Binder design against a bacterial natural product

The target is a bacterial protein classed as a natural product, possibly a single domain of it.

Target sequence: MKNFDIPLSIKSQKEFCDKTNSPHFAPLDGKCYACKSQIYEEKKQGSFFTGVSVDKASTQLITGCPHCYRSYCD

Starting minibinder sequence: PLLVAEKAPNRVRLVDPDRGITVWATRDPERDVYNVAIERVVGGRTRYSSLIVVKDGDEVRILRQRARSFTRDEVREIARAVANLL

Backbone model:
Amino acid sequence: MKNFDIPLSIKSQKEFCDKTNSPHFAPLDGKCYACKSQIYEEKKQGSFFTGVSVDKASTQLITGCPHCYRSYCD
Amino acid sequence: PLLVAEKAPNRVRLVDPDRGITVWATRDPERDVYNVAIERVVGGRTRYSSLIVVKDGDEVRILRQRARSFTRDEVREIARAVANLL
């Protein structure tokens, strides 16, 4: 089961980047520069869903928008 | 060559000081998908690139690439290293 929680995911990505000594590529407030969508919200994309869950924000380095695929590593 | 600077079950950090390269990679355990960020420092300038890599059996494929400062061989080398380690 995937959980989506904007404040928790923002905190989790910051903590992940600090713990792993990684650059924080994702927008600090989660709002994508390109499509203006909240990356930590689930969105239906036809027959599938996009978005960064709390678990993903706490365990993976987010390098781009899950909704519009804009890379934040540029 | 790419050296392992840090490794955990689903993440790795690689470094190649001779080329000024640092790699951060995490594996999504649900899908065998790898989220890769690459830093290169040349002449005091820092450039970033990203890859989305998929492991399909023994084959390593790059689904998405934003790697302006890297050759195709460098990108493939990094993708394979990440997939072999995770």
């Amino acid at each position: 089961m995937k959980n989506f929680d904007i404040p928790l995911s923002i905190k989790s990505q910051k903590e992940f980047c600090d713990k792993t000594n990684s650059p924080h590529f994702a927008p600090l407030d989660g709002k994508c520069y390109a499509c203006k969508s909240q990356i930590y919200e689930e969105k239906k994309q036809g027959s599938f869903f996009t978005g960064v869950s709390v678990d993903k924000a706490s365990t993976q380095l987010i390098t781009g928008c899950p909704h519009c695929y804009r890379s934040y590593c540029d | 060559p790419l050296l392992v600077a840090e490794k955990a079950p689903n993440r790795v950090r690689l470094v190649d000081p001779d080329r000024g390269i640092t790699v951060w990679a995490t594996r999504d355990p649900e899908r065998d998908v790898y989220n890769v960020a690459i830093e290169r420092v040349v002449g005091g300038r820092t450039r970033y690139s990203s890859l989305i890599v998929v492991k399909d059996g023994d084959e390593v494929r790059i689904l998405r690439q934003r790697a302006r400062s890297f050759t195709r061989d460098e990108v493939r080398e990094i993708a394979r290293a990440v997939a072999n380690l995770l």

All structures and binding changes here are computed predictions, unconfirmed by measurement.

The first mutant changes arginine 11 to lysine on the binder's second strand, where the arginine lies against target Phe16 and Thr20. It would seem from the model that this leaves affinity far lower. No reliable bound pose emerges. Lysine keeps the charge, so arginine's broad, flat end may be what suits this helical surface. The starting design remains the reference, the best design so far.

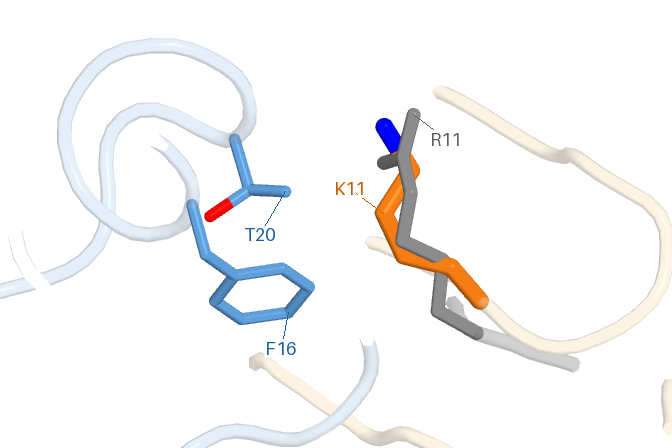
Arginine 11 to lysine beside target Phe16 and Thr20, with the old side chain gray, the new one orange and target residues blue. The close-ups each come from a single predicted structure, whose polar contacts are dashed; only those that persist from model to model count as bonds in the text.

Next, alanine 37 to glutamate is paired with arginine 64 to valine. Ala37, on the fourth strand, touches target Phe25, while Arg64, on the sixth, rests on target Tyr69 and hydrogen-bonds to its backbone. The predicted result is a large loss of binding relative to the reference. The complex cannot be modelled with confidence. A charge against an aromatic ring could be responsible, as could valine's inability to make the hydrogen bond.

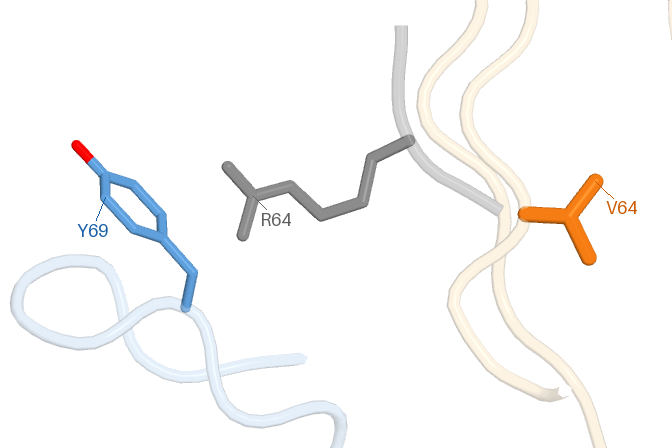
Arginine 64 to valine near target Tyr69, overlaid on the reference pose.

On the fifth strand, tyrosine 48 to phenylalanine comes with isoleucine 52 to tyrosine. Tyr48 covers target Pro23, Phe25 and Cys73, and Ile52 grazes target Thr63. Per the model, the pair probably impairs recognition. Phe48 keeps Phe25 and Cys73 but misses Pro23, Tyr52 finds no lasting partner, and binder Asp28 leaves target Gln60. Reduced packing may explain the loss, and neither mutation is kept.

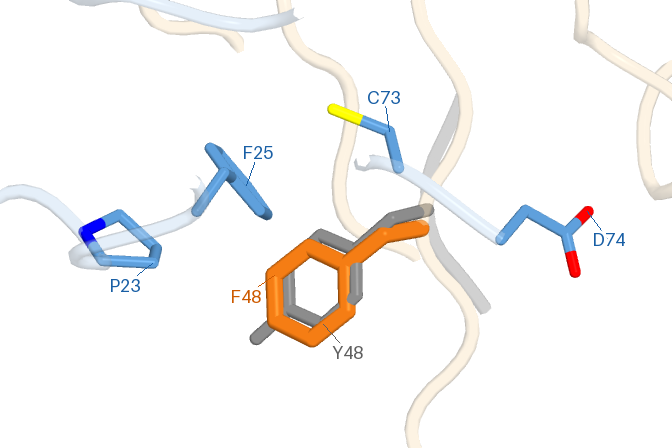
Tyrosine 48 to phenylalanine among target Pro23, Phe25, Cys73 and Asp74.

Arginine 66 to histidine alters a sixth-strand residue that contacts target Ser71 and forms a salt bridge with target Asp74. The short version of the prediction: likely better binding. His66 retains only Ser71, and binder Arg31 no longer sits near the like charge of target Lys56. A compact ring may fit this loop well enough to outweigh the lost salt bridge. This mutant becomes the reference.

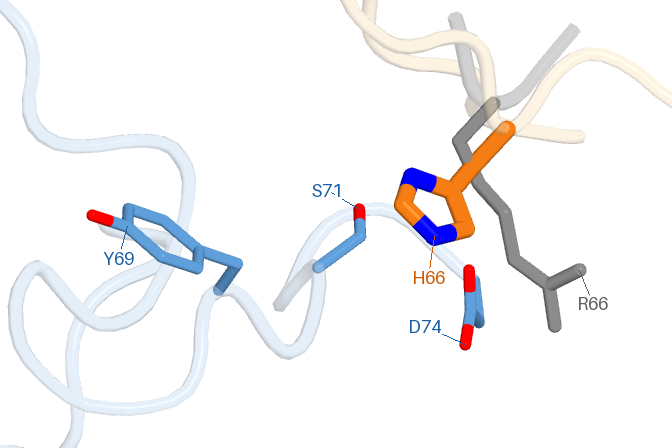
Arginine 66 to histidine with target Tyr69, Ser71 and Asp74.

Asparagine 35 to aspartate and alanine 37 to valine both fall on the fourth strand, where Asn35 hydrogen-bonds to target Gln60 and Ala37 meets target Phe25. In the model, the pair likely disfavors complex formation, and strongly. No dependable pose is found. Aspartate removes a hydrogen-bond donor and adds charge, while valine may crowd Phe25. Both are dropped.

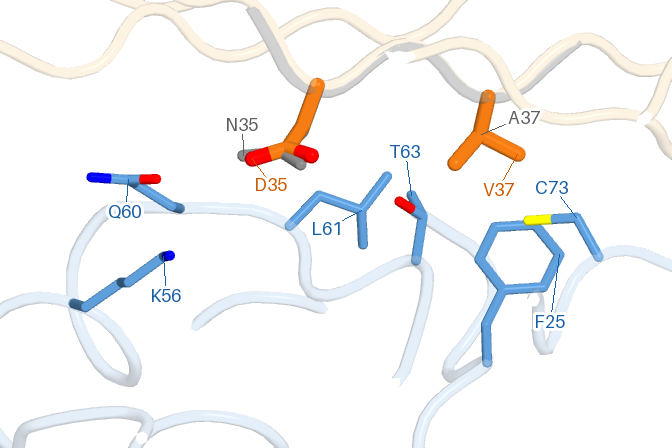
Asparagine 35 to aspartate and alanine 37 to valine, overlaid on the reference pose near target Phe25, Gln60 and their neighbors.

Glutamate 6 to leucine affects a first-strand residue that only brushes target Thr20. It would seem that this leaves predicted affinity lower. Leu6 makes no persistent target contact, and so small an interface change does little to explain the loss. Glu6 stays.

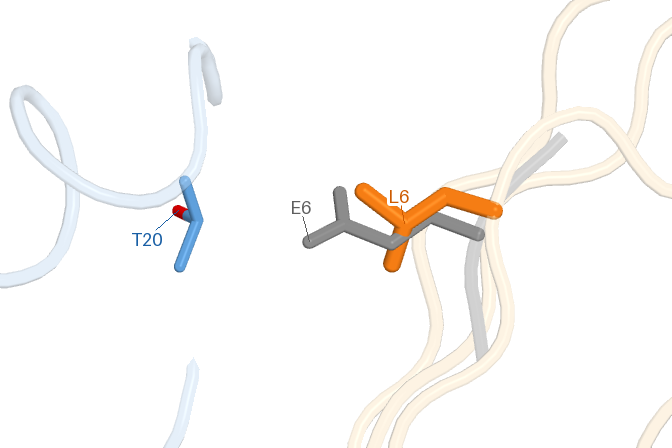
Glutamate 6 to leucine near target Thr20.

Serine 49 to arginine and serine 50 to alanine are adjacent on the fifth strand. Ser49 skims target Cys73, while Ser50 sits against it and hydrogen-bonds to target Ser71. Computed binding falls far below that of the reference. Arg49 remains marginal, and Ala50 keeps Cys73 but cannot make the hydrogen bond. That missing bond is a plausible cause, though the arginine may share the blame.

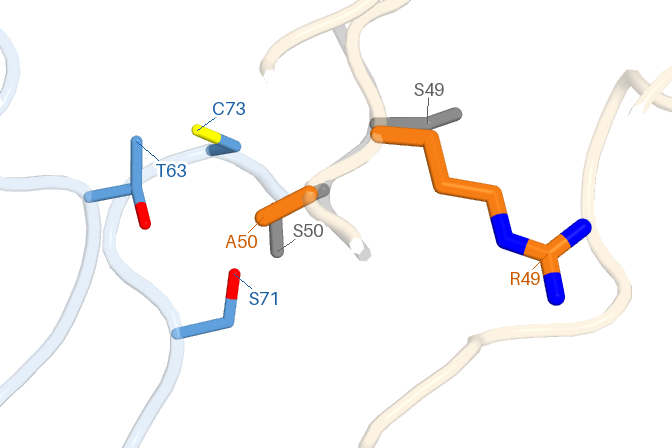
Serine 49 to arginine and serine 50 to alanine beside target Thr63, Ser71 and Cys73.

Another mutant combines glutamate 6 to aspartate with tyrosine 48 to phenylalanine. In the reference, Glu6 lightly touches target Thr20, and Tyr48 lies on target Phe25 and Cys73. Per the model, recognition probably suffers. Asp6 has no stable contact and Phe48 keeps both partners, so the contacts offer little explanation. Phe48 has now appeared in two losing pairs, which hints that the tyrosine hydroxyl is useful. The reference stands.

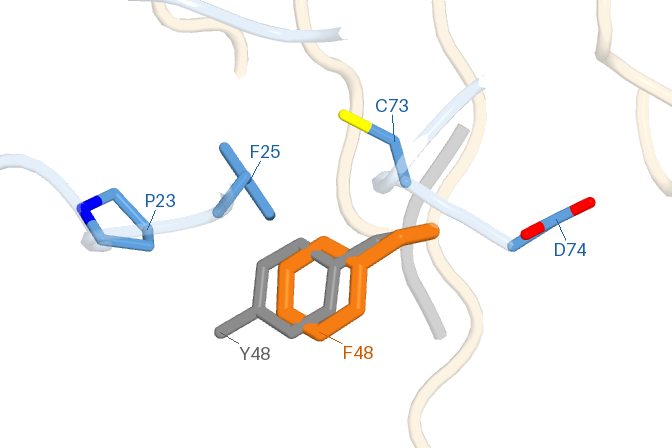
Tyrosine 48 to phenylalanine with target Pro23, Phe25, Cys73 and Asp74.

Arginine 27 to methionine and aspartate 28 to tyrosine change the third strand, where Arg27 grazes target Gln60 and Asp28 leans on it. The short version from the model: likely much worse binding. The docking arrangement becomes uncertain. Tyrosine may be too bulky beside Gln60, and its ring replaces a charge that could complement target Lys56, but the two mutations cannot be separated. Neither is kept.

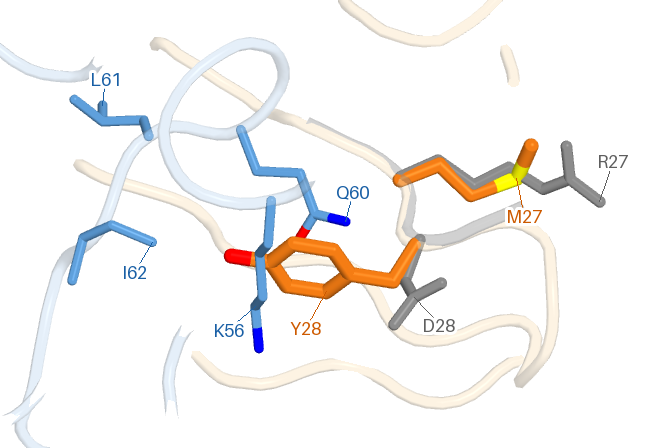
Arginine 27 to methionine and aspartate 28 to tyrosine, overlaid on the reference pose by target Lys56, Gln60, Leu61 and Ile62.

Alanine 37 to histidine is tried with tyrosine 48 to leucine. Both original residues touch target Phe25, and Tyr48 also reaches target Cys73. The pair is predicted to strongly disfavor complex formation, and is dropped. No trustworthy pose results. Leucine gives up a broad aromatic face, while histidine, like glutamate and valine before it, may overfill position 37. Each of those replacements came with a second mutation, so crowding remains an inference.

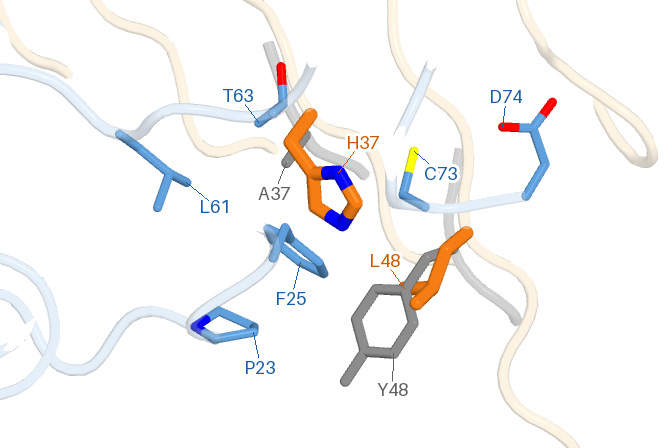
Alanine 37 to histidine and tyrosine 48 to leucine around target Pro23, Phe25, Cys73 and their neighbors.

Glutamate 30 to lysine accompanies isoleucine 52 to leucine. Glu30, in a binder loop, has a faint contact with target Lys2, as Ile52 does with target Thr63. It would seem that these leave modelled affinity lower. Neither new residue holds a contact. Reversing the charge near a target lysine is the more obvious liability, though the leucine could contribute. The reference is unchanged.

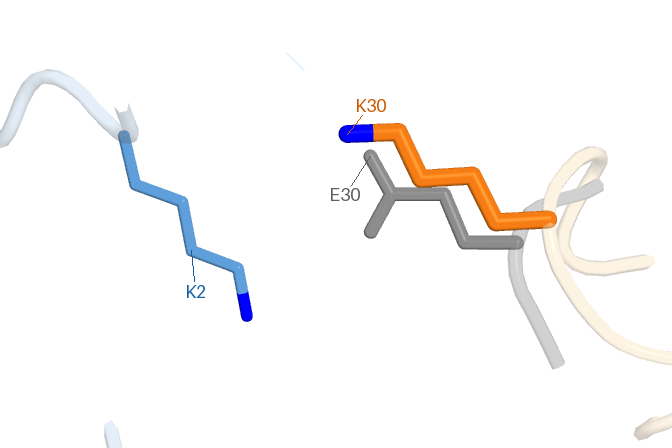
Glutamate 30 to lysine near target Lys2.

Arginine 11 to tryptophan is combined with serine 50 to aspartate. Arg11 rests on target Phe16 and Thr20, while Ser50 contacts target Ser71 and Cys73. The predicted result is a gain in binding over the reference. Trp11 lies on Thr20, and Asp50 keeps serine's partners while also packing against and hydrogen-bonding to target Thr63. Binder Arg13 and Trp24 gain hydrogen bonds to the Thr20 backbone, and the backbone of binder Tyr48 gains one to target Asp74, although binder Thr26 loses its bond to target Leu61. A flat ring at 11 and a carboxylate between two hydroxyls could each help. Both are carried forward.

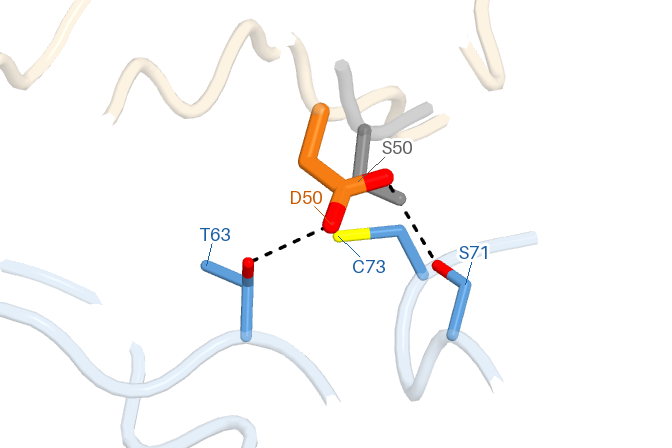
Serine 50 to aspartate among target Thr63, Ser71 and Cys73.

Arginine 31 to phenylalanine removes a positive loop residue that, in this reference, is again close to target Lys56. Per the model, it probably leaves recognition about the same. Phe31 has no consistent contact, while binder Asp28 gains a salt bridge to Lys56. The improved charge pairing is apparently too little to matter here, and the mutation is not adopted.

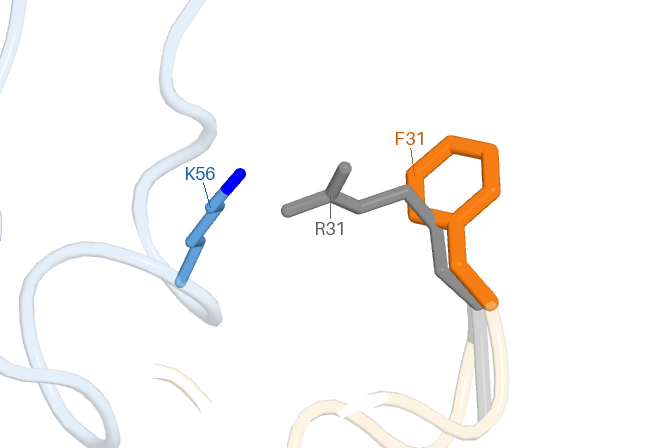
Arginine 31 to phenylalanine near target Lys56.

Threonine 26 to alanine trims a third-strand side chain that presses on target Phe16 and Gln60. The short version of the prediction: likely better binding. Ala26 only skirts target Thr59 and Gln60, but its neighbors rearrange. Binder Trp24 settles on target Thr20, the Arg27 backbone hydrogen-bonds to Gln60, and Asp28 trades packing on Gln60 for a salt bridge with target Lys56. Binder Arg64 loses its bond to target Tyr69. The smaller residue may let the strand seat more closely, and this mutant becomes the reference.

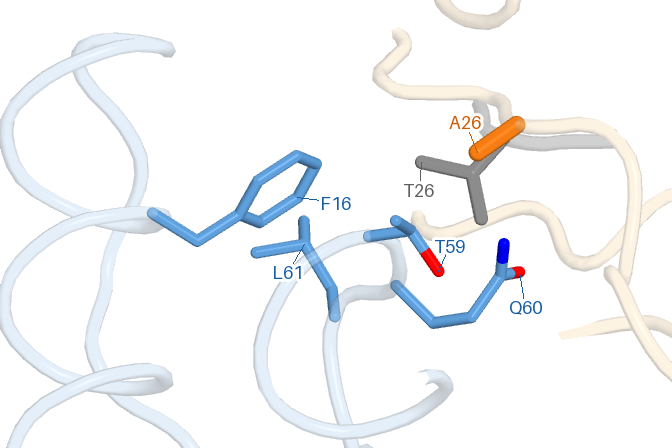
Threonine 26 to alanine with target Phe16, Thr59, Gln60 and Leu61.

Proline 29 to glutamate is paired with alanine 81 to valine. Pro29, in the loop after the third strand, now touches target Asp55, Lys56 and Gln60, whereas Ala81, in the binder's helix, has no regular target contact. The pair is computed to disfavor complex formation by a wide margin. Neither new residue engages the target, the Arg27 backbone bond disappears, and binder Glu30 loses its hold on target Ser53 and Lys56. Proline may keep this loop in shape, though valine could also disturb the binder's fold. Both are dropped.

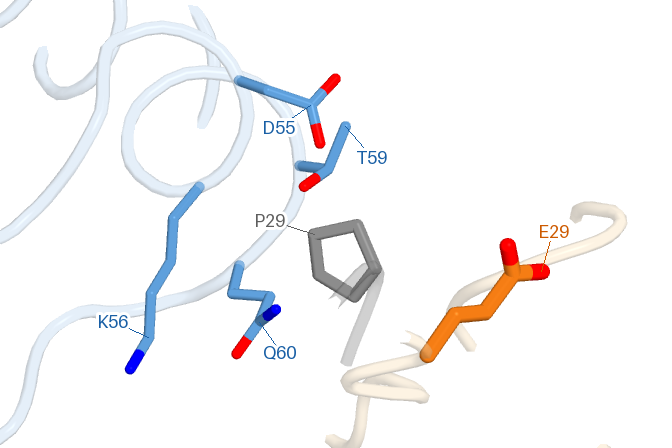
Proline 29 to glutamate beside target Asp55, Lys56, Thr59 and Gln60.

Asparagine 35 to leucine comes with threonine 46 to histidine. Asn35 hydrogen-bonds to target Gln60, and Thr46, on the fifth strand, is just within reach of target Asp74. It would seem that predicted affinity ends up lower. His46 stays peripheral, and Leu35 touches Gln60 without a hydrogen bond. Binder Asp28 picks up a bond to Gln60, but the Arg27 backbone loses its own, and binder Trp11 leaves the target Phe16 contact it has in the reference. Together with the aspartate result, this suggests that position 35 needs an amide. Neither mutation is kept.

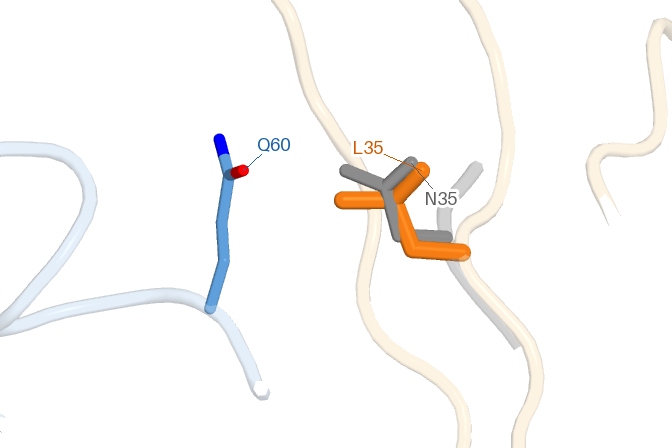
Asparagine 35 to leucine against target Gln60.

Asparagine 10 to aspartate is combined with arginine 31 to phenylalanine, two loop positions with no sustained target contact in the reference. Modelled binding shows a gain. Asp10 stays clear of the target and Phe31 brushes target Lys56. Binder Glu30 forms a salt bridge with Lys56, and Asp28 packs on Lys56 and Gln60, while Pro29 loses its contacts. A more negative binder may suit this lysine. Phe31 alone was neutral in an earlier background, however, so neither mutation can take sole credit. Both are kept.

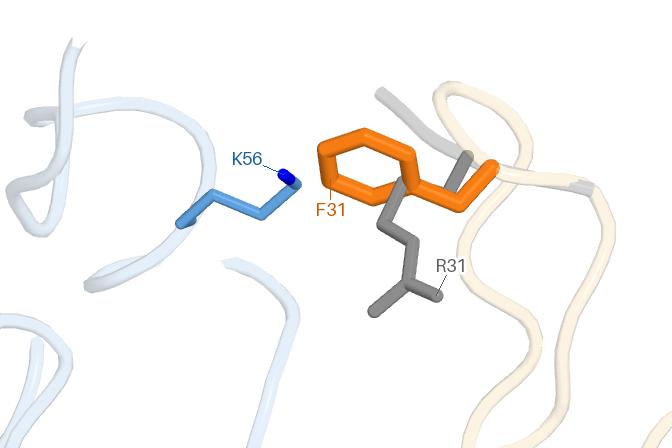
Arginine 31 to phenylalanine beside target Lys56.

That mutant is the best design overall, carrying Asp10, Trp11, Ala26, Phe31, Asp50 and His66. It is predicted to bind far better than the starting design, with a confidently modelled interface.

Final sequence: PLLVAEKAPDWVRLVDPDRGITVWAARDPEFDVYNVAIERVVGGRTRYSDLIVVKDGDEVRILRQHARSFTRDEVREIARAVANLL

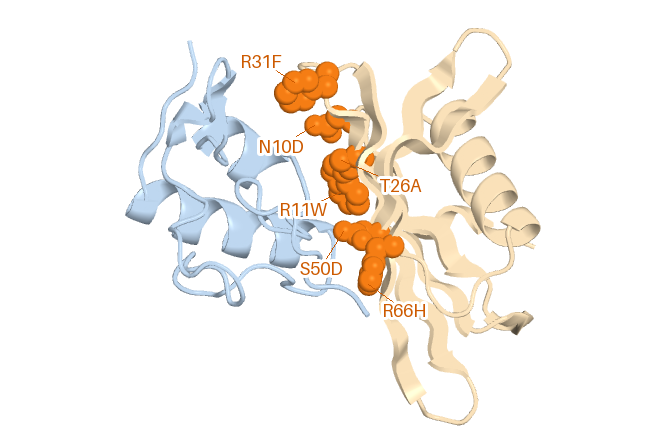
The final complex, with the target pale blue, the binder pale orange and the side chains that differ from the start as orange spheres.

The predictions favor broad, flat side chains over the target's Phe16 to Phe25 region. Binder Trp11 covers Phe16 and Thr20, Trp24 spans Thr20 to Pro23 and Leu61, and Tyr48 covers Pro23, Phe25 and Cys73, while Arg13 and Trp24 hydrogen-bond to the target backbone. Alanine is favored at 26 and appears safest at 37. Near the target's C-terminus, the preference is for polar groups: Asp50 between target Thr63 and Ser71, and His66, which in the final model hydrogen-bonds to the backbone of target Cys73 and Asp74. Target Gln60 is met by binder Asn35 and the Arg27 backbone, and target Lys56 and Lys2 by the acidic Asp28 and Glu30.

The predictions argue against lysine at binder position 11 and leucine at 6. With less certainty, because the mutations came in pairs, they also discourage bulk at 28 or 37, positive charge at 30, loss of hydrogen bonding at 35 or 50, and replacement of Pro29 or Tyr48.